Interviewer: The target is a bacterial Lrp/AsnC ligand binding domain-containing protein: MSVKAFILIDTSPGKAKEVAQKLRQVQGVSAAHTVTGPHDIIAVAEATDVSALGELVVQKIQSIMGVSRSLTSIVAD

The starting antibody Fv, numbered sequentially along each chain, is: VH: QVQLVQSGAEVKKPGASVKVSCKAFGYTFTHYYMHWVRQAPGQGLEWVGWIFPGSGGTNYAQKFQGRVTMTRDTSISTAYMELSRLRSDDTAVYYCARIGGYYNPFDIWGQGTMVTVSS VL: DIQMTQSPSSVSASVGDRVTIACRASESVNKELNWYQQRPGKAPQLLIYAASRLQSGVPSRFSGSGSGTDFTLTINSLQPEDFATYYCQQDLLFPLTFGGGTKLEIK

Predicted structure:
């Protein structure tokens, strides 16, 4: 059993496509798409528990050049 | 205790296939990515790919795409790596390794399986 | 792919010496850099993760530093069991990549 989340990501100007491509190469990220609306990318992430999900976001996702901020929405269903 | 135990050494001819097993102990097998890393004699470490035992999903390094297949049997907590169309430069020790901890390093490694490809 | 370059490829040192091993990434990996020790005939063992964090059970004479592209493993006051090969590895992006290794030999 794992924890799944949608990660709403804002990028540096003009970097959304590049960042989405890199996000797909991060362990624990199963999908990443450039989107319309208030954010630049929605990614799907999985981890073993909530603590591991937090580490994935802080250590991996936020380490990608061009990620300016992220918002984690944990799947409740 | 957490450990990974691999199958024994293999000797193969060029063109054959090899299937290496890695049995997990002491943790929930389906919750952690399993990676495979190889090391040719006297050489460094090379990443082959991963399998996620919970879903069966895989990701292979481009160099091995089309020749490697990673599978698992969750009923016996065992991962497998099969490499086909073997050639002499596939001679290496093949390791399975688990991602663990909050920072996702390879904290547990199998003992390695020597695969020798010679005519 | 992110290329990892280690230097030196080998080093000779005496017990009690201080040794520094360098690792460079071809693009930023921020702090997603690990160090492994491999004794002859054995699997690698994790020493340092997240550039500078010591794995549980690893002696404090080992330390790591750096971020971005330039990283260093330092071993203070070498012990006989430290003569081994050391690898850096980035785990930010697939494919995961390792440095070429640094063999530490007794002088």
């Amino acid at each position: 059993m794992s924890v799944k989340a949608f990660i709403l990501i804002d990028t540096s100007p003009g970097k959304a496509k590049e960042v989405a491509q890199k996000l797909r190469q991060v362990q624990g990220v199963s999908a990443a798409h450039t989107v319309t609306g208030p954010h630049d990318i929605i990614a799907v992430a999985e981890a073993t528990d909530v603590s591991a999900l937090g580490e994935l976001v802080v250590q991996k996702i936020q380490s990608i050049m061009g990620v300016s901020r992220s918002l984690t929405s944990i799947v409740a269903d | 205790q957490v450990q990974l135990v691999q199958s024994g050494a293999e000797v193969k001819k060029p063109g054959a296939s090899v299937k290496v097993s890695c049995k997990a102990f002491g943790y929930t097998f389906t919750h952690y990515y399993m990676h495979w890393v190889r090391q040719a004699p006297g050489q460094g470490l090379e990443w082959v790919g991963w399998i996620f035992p919970g879903s069966g999903g895989t990701n292979y390094a481009q160099k091995f795409q089309g020749r490697v297949t990673m599978t698992r049997d969750t009923s016996i907590s065992t991962a497998y790596m099969e490499l086909s169309r073997l050639r002499s430069d596939d001679t290496a020790v093949y390791y399975c390794a688990r991602i663990g901890g909050y920072y996702n390093p390879f904290d547990i490694w199998g003992q390695g399986t020597m695969v020798t490809v010679s005519s | 792919d992110i290329q990892m370059t280690q230097s030196p490829s080998s080093v000779s040192a005496s017990v009690g010496d201080r040794v520094t091993i360098a690792c460079r990434a071809s693009e930023s990996v921020n702090k997603e850099l690990n160090w492994y020790q491999q004794r002859p005939g054995k699997a690698p063992q994790l020493l340092i993760y997240a550039a500078s964090r010591l794995q549980s059970g690893v002696p404090s004479r080992f330390s790591g530093s750096g971020s971005g592209t330039d990283f260093t493993l330092t071993i203070n006051s070498l012990q006989p069991e430290d003569f081994a090969t050391y690898y850096c590895q980035q785990d930010l992006l697939f494919p995961l990549t390792f440095g070429g290794g640094t063999k530490l030999e007794i002088k």

Designer: All structures and binding effects here are computed predictions, not measurements.

Interviewer: The first candidate changes heavy tyrosine 103 to arginine, light glutamate 27 to glutamine and light phenylalanine 94 to tyrosine. The originals respectively touch target Gln59, salt-bridge Lys22, and contact Gln25 and Gln27. Gain, loss or no change?

Designer: A large predicted loss. No reliable pose emerges. Removing the salt bridge may contribute, but the mutations can't be separated.

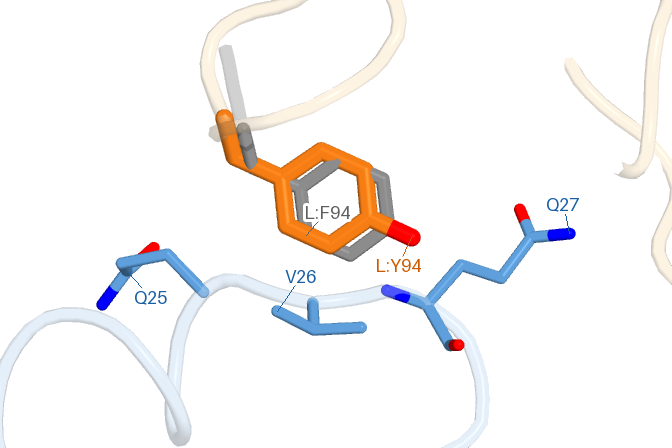
Light phenylalanine 94 to tyrosine is overlaid on the earlier pose, old side chain gray and new orange, with target Gln25, Val26 and Gln27 blue. In every panel, a dashed line is a polar contact in that particular model; the discussion ignores those that don't recur across predictions.

Interviewer: Light Leu93 rests against target Lys22 and Gln25. Would leucine 93 to methionine be an upgrade?

Designer: No, a steep predicted downgrade. The pose becomes uncertain, so contacts can't explain why.

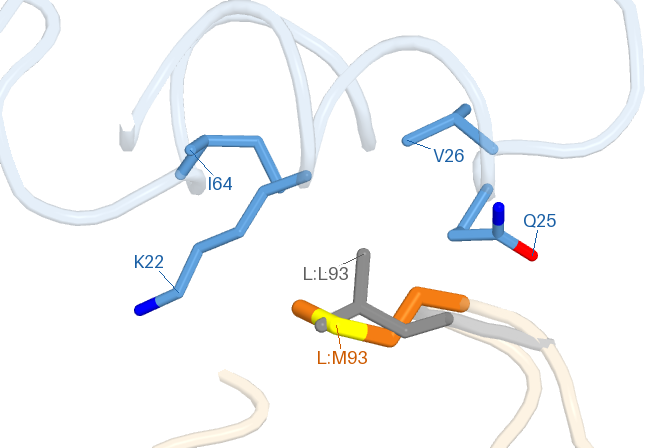
Light leucine 93 to methionine, near target Lys22, Gln25 and Ile64.

Interviewer: Take heavy asparagine 104 to aspartate, light aspartate 91 to threonine and light leucine 92 to lysine. All three originals contact target Lys60. Does binding rise?

Designer: No, predicted binding falls sharply, with no dependable pose. Removing a salt bridge and adding a positive charge beside that lysine could both hurt.

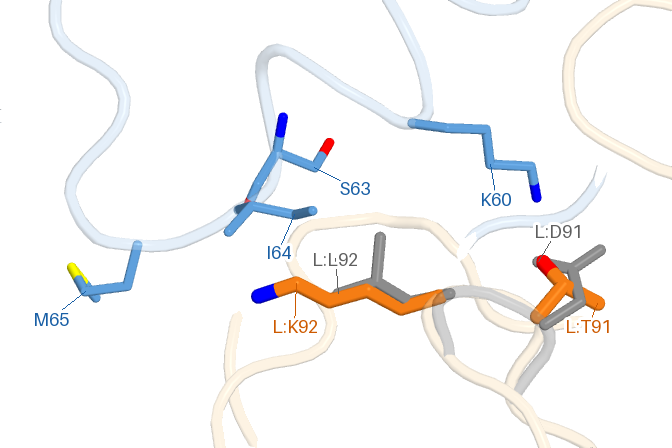
Light leucine 92 to lysine and aspartate 91 to threonine, overlaid on the earlier pose near target Lys60.

Interviewer: What would you expect from heavy histidine 31 to tyrosine, light leucine 93 to isoleucine and light phenylalanine 94 to tyrosine? The histidine hydrogen-bonds to target Met1, and the others cover target Lys22, Gln25 and Gln27.

Designer: Much weaker predicted binding. The antibody can't be placed reliably, and no single mutation can be blamed.

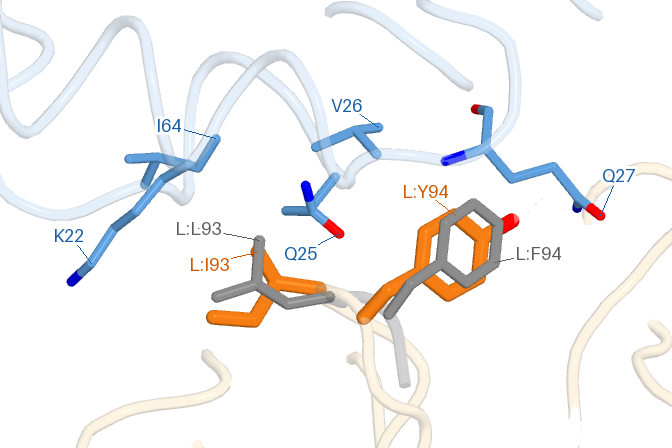
Light phenylalanine 94 to tyrosine and leucine 93 to isoleucine, near target Lys22, Gln25 and Gln27.

Interviewer: On the heavy chain, what's the outcome of histidine 31 to valine, tyrosine 33 to leucine and tyrosine 102 to aspartate? They respectively touch target Met1, Gln27, and the helix bearing Ser51, Ala52 and Glu55.

Designer: A large computed reduction, without a trustworthy pose. Aspartate near target Glu55 might be repelled, though that effect isn't isolated.

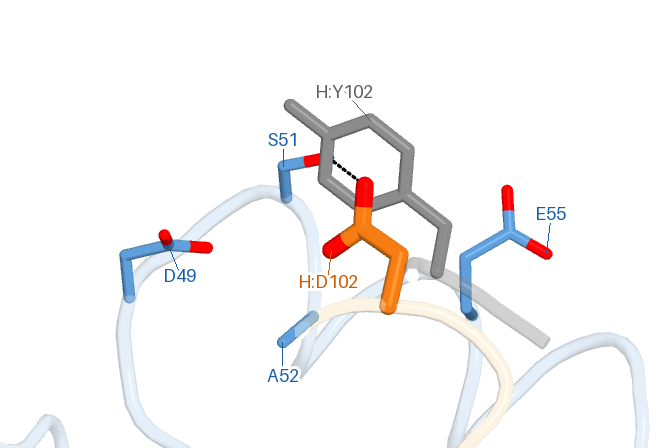
Heavy tyrosine 102 to aspartate, near target Asp49, Ser51, Ala52 and Glu55.

Interviewer: Light Phe94 lies against target Gln25 and Gln27, with a backbone hydrogen bond to Gln25. Gain, loss or no change from phenylalanine 94 to valine?

Designer: A predicted gain, so this becomes the template we build on. Valine keeps both Gln25 interactions but leaves Gln27. Heavy His31 gains target Thr48 and heavy Tyr103 gains Ser51, while some heavy-chain packing on target Met1 and Gln27 disappears. A smaller side chain may let the antibody settle differently.

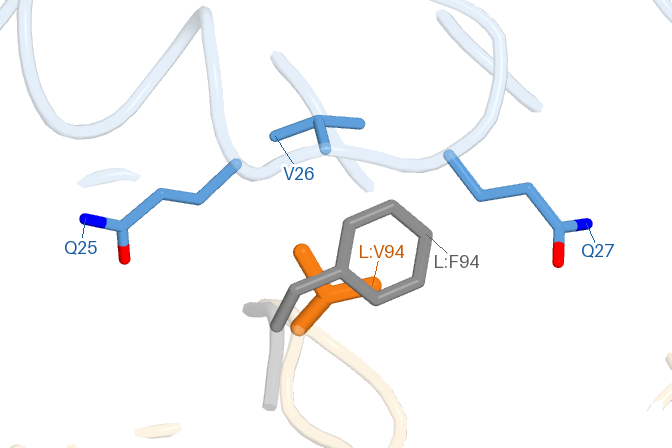
Light phenylalanine 94 to valine, near target Gln25 and Gln27.

Interviewer: Light Leu92 leans on target Lys60. Suppose we change leucine 92 to phenylalanine. An upgrade?

Designer: No, a severe predicted downgrade, leaving no credible pose. The ring may be too bulky there.

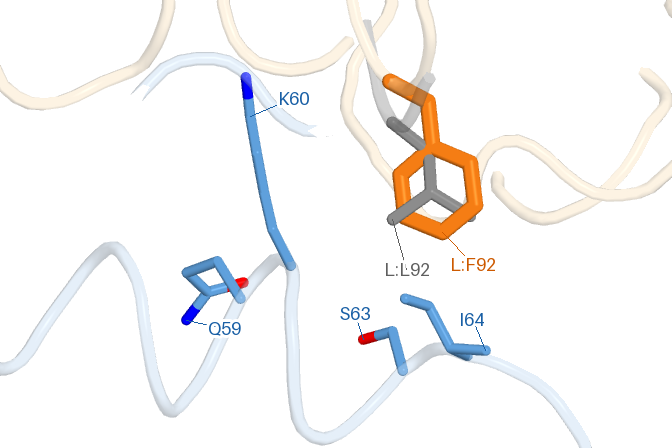
Light leucine 92 to phenylalanine, near target Lys60, Ser63 and Ile64.

Interviewer: Light Leu96 has no consistent target contact. Does binding rise after leucine 96 to tyrosine?

Designer: Yes, predicted binding rises greatly, and this becomes the template. Tyrosine only grazes target Gln27, while light Val94 gains a backbone hydrogen bond to Gln25. The ring may brace the loop, although these small changes hardly explain the size of the gain.

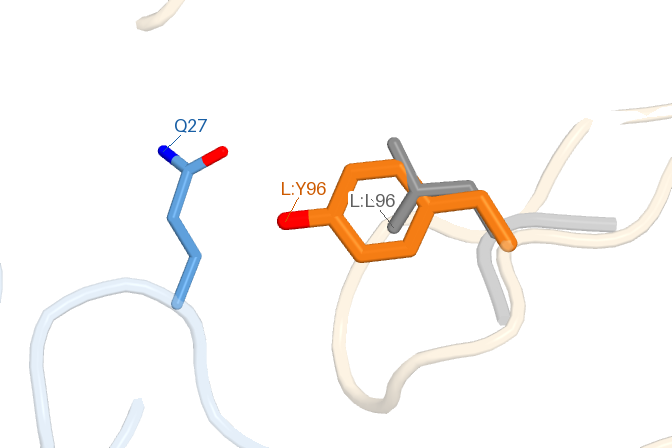
Light leucine 96 to tyrosine, near target Gln27.

Interviewer: What would you expect from heavy glycine 57 to arginine, isoleucine 99 to valine and glycine 101 to lysine? The first two lack steady contacts, and the third brushes target Glu55.

Designer: Stronger predicted binding, so all three join the template. Their own contacts are faint: arginine with target Ser30, valine with Gln27, and lysine with Thr48, Asp49 and Ala52. Heavy Phe52 now meets target Thr48, and heavy Tyr102 gains packing on Ala52 and a hydrogen bond to Asp49. Lysine may suit that acidic neighbourhood, but the credit belongs to the group.

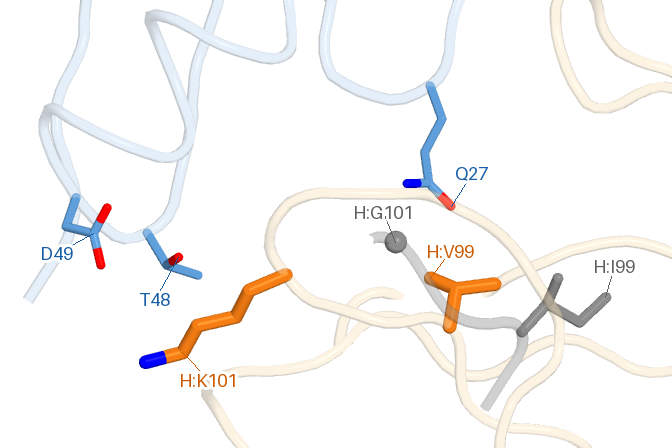
Heavy glycine 101 to lysine and isoleucine 99 to valine, with the old binder overlaid on the new pose, near target Gln27, Thr48 and Asp49.

Interviewer: Heavy Tyr102 now covers target Ser51, Ala52 and Glu55, and hydrogen-bonds to Asp49 and Gln59. What's the outcome of tyrosine 102 to lysine?

Designer: A predicted reduction. Only the Glu55 packing survives, suggesting that a favorable charge can't replace the broad ring and its hydroxyl.

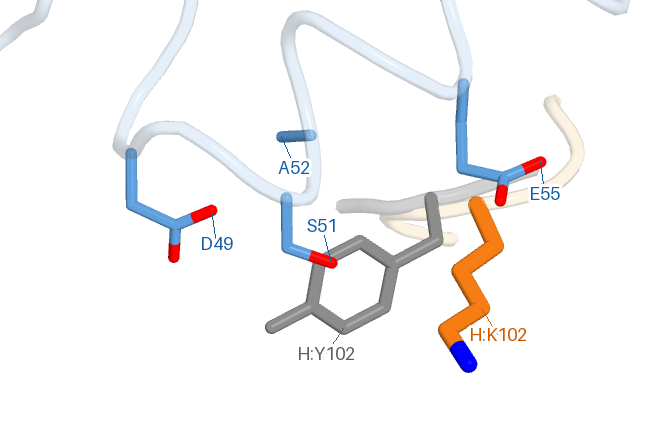
Heavy tyrosine 102 to lysine, near target Asp49, Ser51, Ala52 and Glu55.

Interviewer: Light Asp91 holds target Lys60 through a salt bridge and a backbone hydrogen bond. Gain, loss or no change from aspartate 91 to threonine alone?

Designer: A large modelled loss. Threonine scarcely reaches Lys60, and both bonds vanish. Other contacts come and go, but the missing charge pair is the likeliest cause.

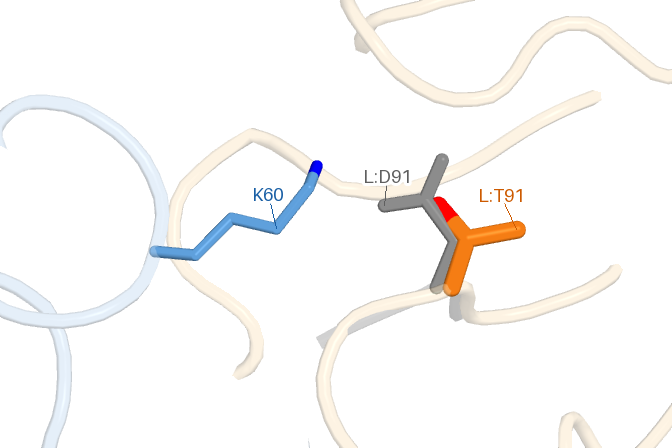
Light aspartate 91 to threonine, near target Lys60.

Interviewer: Light Val94 sits against target Gln25, bonded backbone to backbone. Would valine 94 to leucine be an upgrade?

Designer: No, the prediction is more of a wash, and the template keeps valine. Both interactions persist, though heavy Trp50 loses target Gln27. Either aliphatic side chain seems to fit.

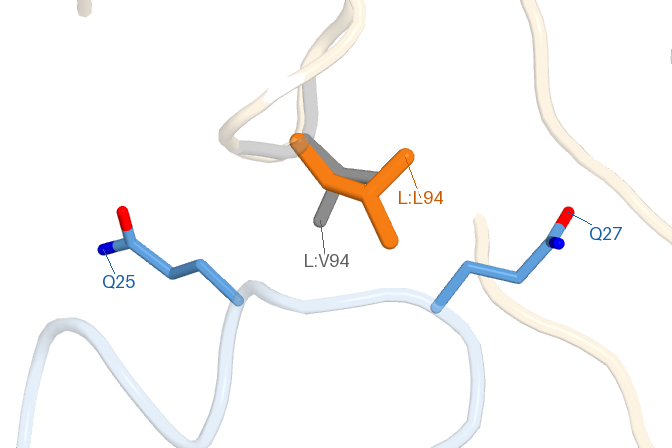
Light valine 94 to leucine, near target Gln25 and Gln27.

Interviewer: Back at light Leu92, against target Lys60, does binding rise after leucine 92 to isoleucine?

Designer: No, it's predicted to fall. Isoleucine merely skims target Gln25, Val26, Lys60 and Ser63, and among other shifts, heavy Asn104 loses Lys60. Since phenylalanine also does worse, leucine's shape seems to matter beyond its hydrophobicity.

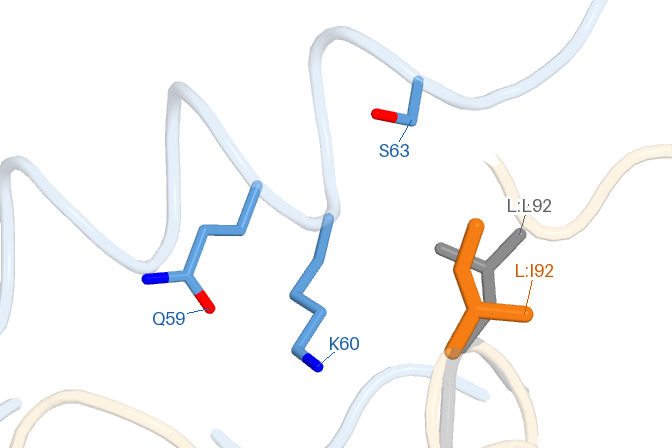
Light leucine 92 to isoleucine, near target Gln59, Lys60 and Ser63.

Interviewer: What would you expect from heavy tyrosine 33 to histidine, heavy tyrosine 102 to histidine and light leucine 93 to methionine? The first touches target Gln27, the second the patch around Asp49 and Glu55, and the third Lys22, Gln25 and Ile64.

Designer: Far weaker predicted binding. Heavy His33 and light Met93 keep those contacts, but heavy His102 engages only Glu55, through packing and a hydrogen bond. That smaller footprint may hurt, as may methionine, which is costly alone in the starting design.

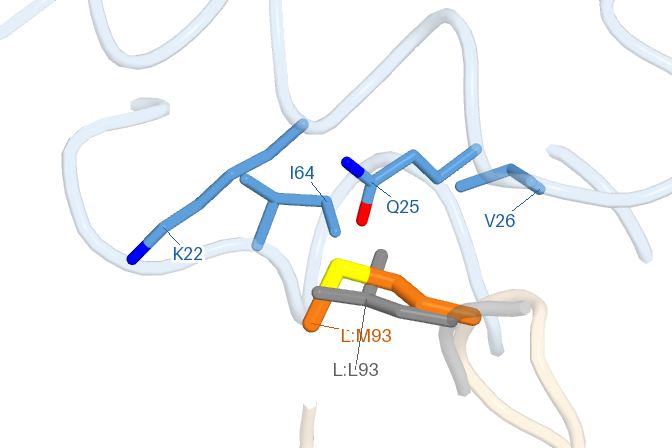
Light leucine 93 to methionine, near target Lys22, Gln25 and Ile64.

Interviewer: Heavy His31 now just brushes target Met1 and Thr48. What's the outcome of histidine 31 to serine?

Designer: No meaningful predicted shift, so the template stands. Serine grazes Thr48, and there is probably little to lose at this edge.

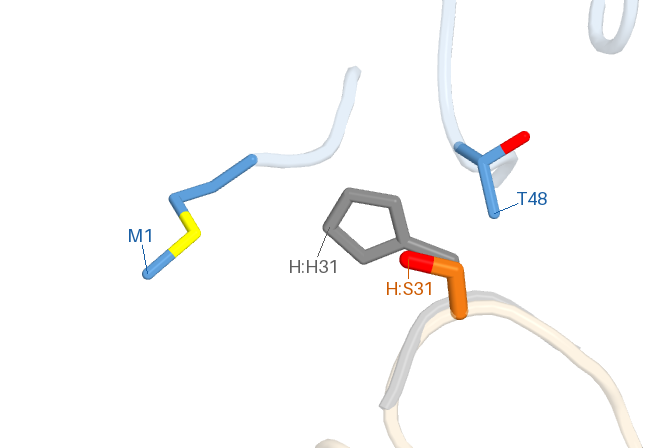
Heavy histidine 31 to serine, near target Met1 and Thr48.

Interviewer: Which candidate is best overall?

Designer: The one with light Val94 and Tyr96 plus heavy Arg57, Val99 and Lys101. It is predicted to bind far better than the start, with a confidently modelled interface: VH: QVQLVQSGAEVKKPGASVKVSCKAFGYTFTHYYMHWVRQAPGQGLEWVGWIFPGSGRTNYAQKFQGRVTMTRDTSISTAYMELSRLRSDDTAVYYCARVGKYYNPFDIWGQGTMVTVSS VL: DIQMTQSPSSVSASVGDRVTIACRASESVNKELNWYQQRPGKAPQLLIYAASRLQSGVPSRFSGSGSGTDFTLTINSLQPEDFATYYCQQDLLVPYTFGGGTKLEIK

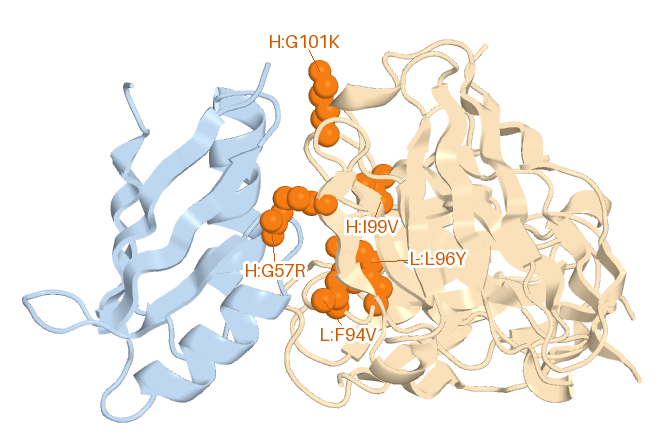
The final complex shows the target pale blue, the binder pale orange and the mutated side chains as orange spheres.

Interviewer: So what does this target want from a binder?

Designer: The predictions favor surrounding target Lys60 with acidic light Asp91 and Glu32, plus packing from light Leu92 and heavy Asn104. They favor tyrosine at heavy 102 across target Asp49 and the adjoining helix. Around target Gln25 and Gln27, they favor leucine at light 93, valine or leucine at light 94, and tyrosine at light 96. Heavy Arg57, Val99 and Lys101 are supported only as a set.

They argue against losing the charge at light 91, reshaping the leucines at light 92 and 93, or giving up the broad contact of heavy Tyr102.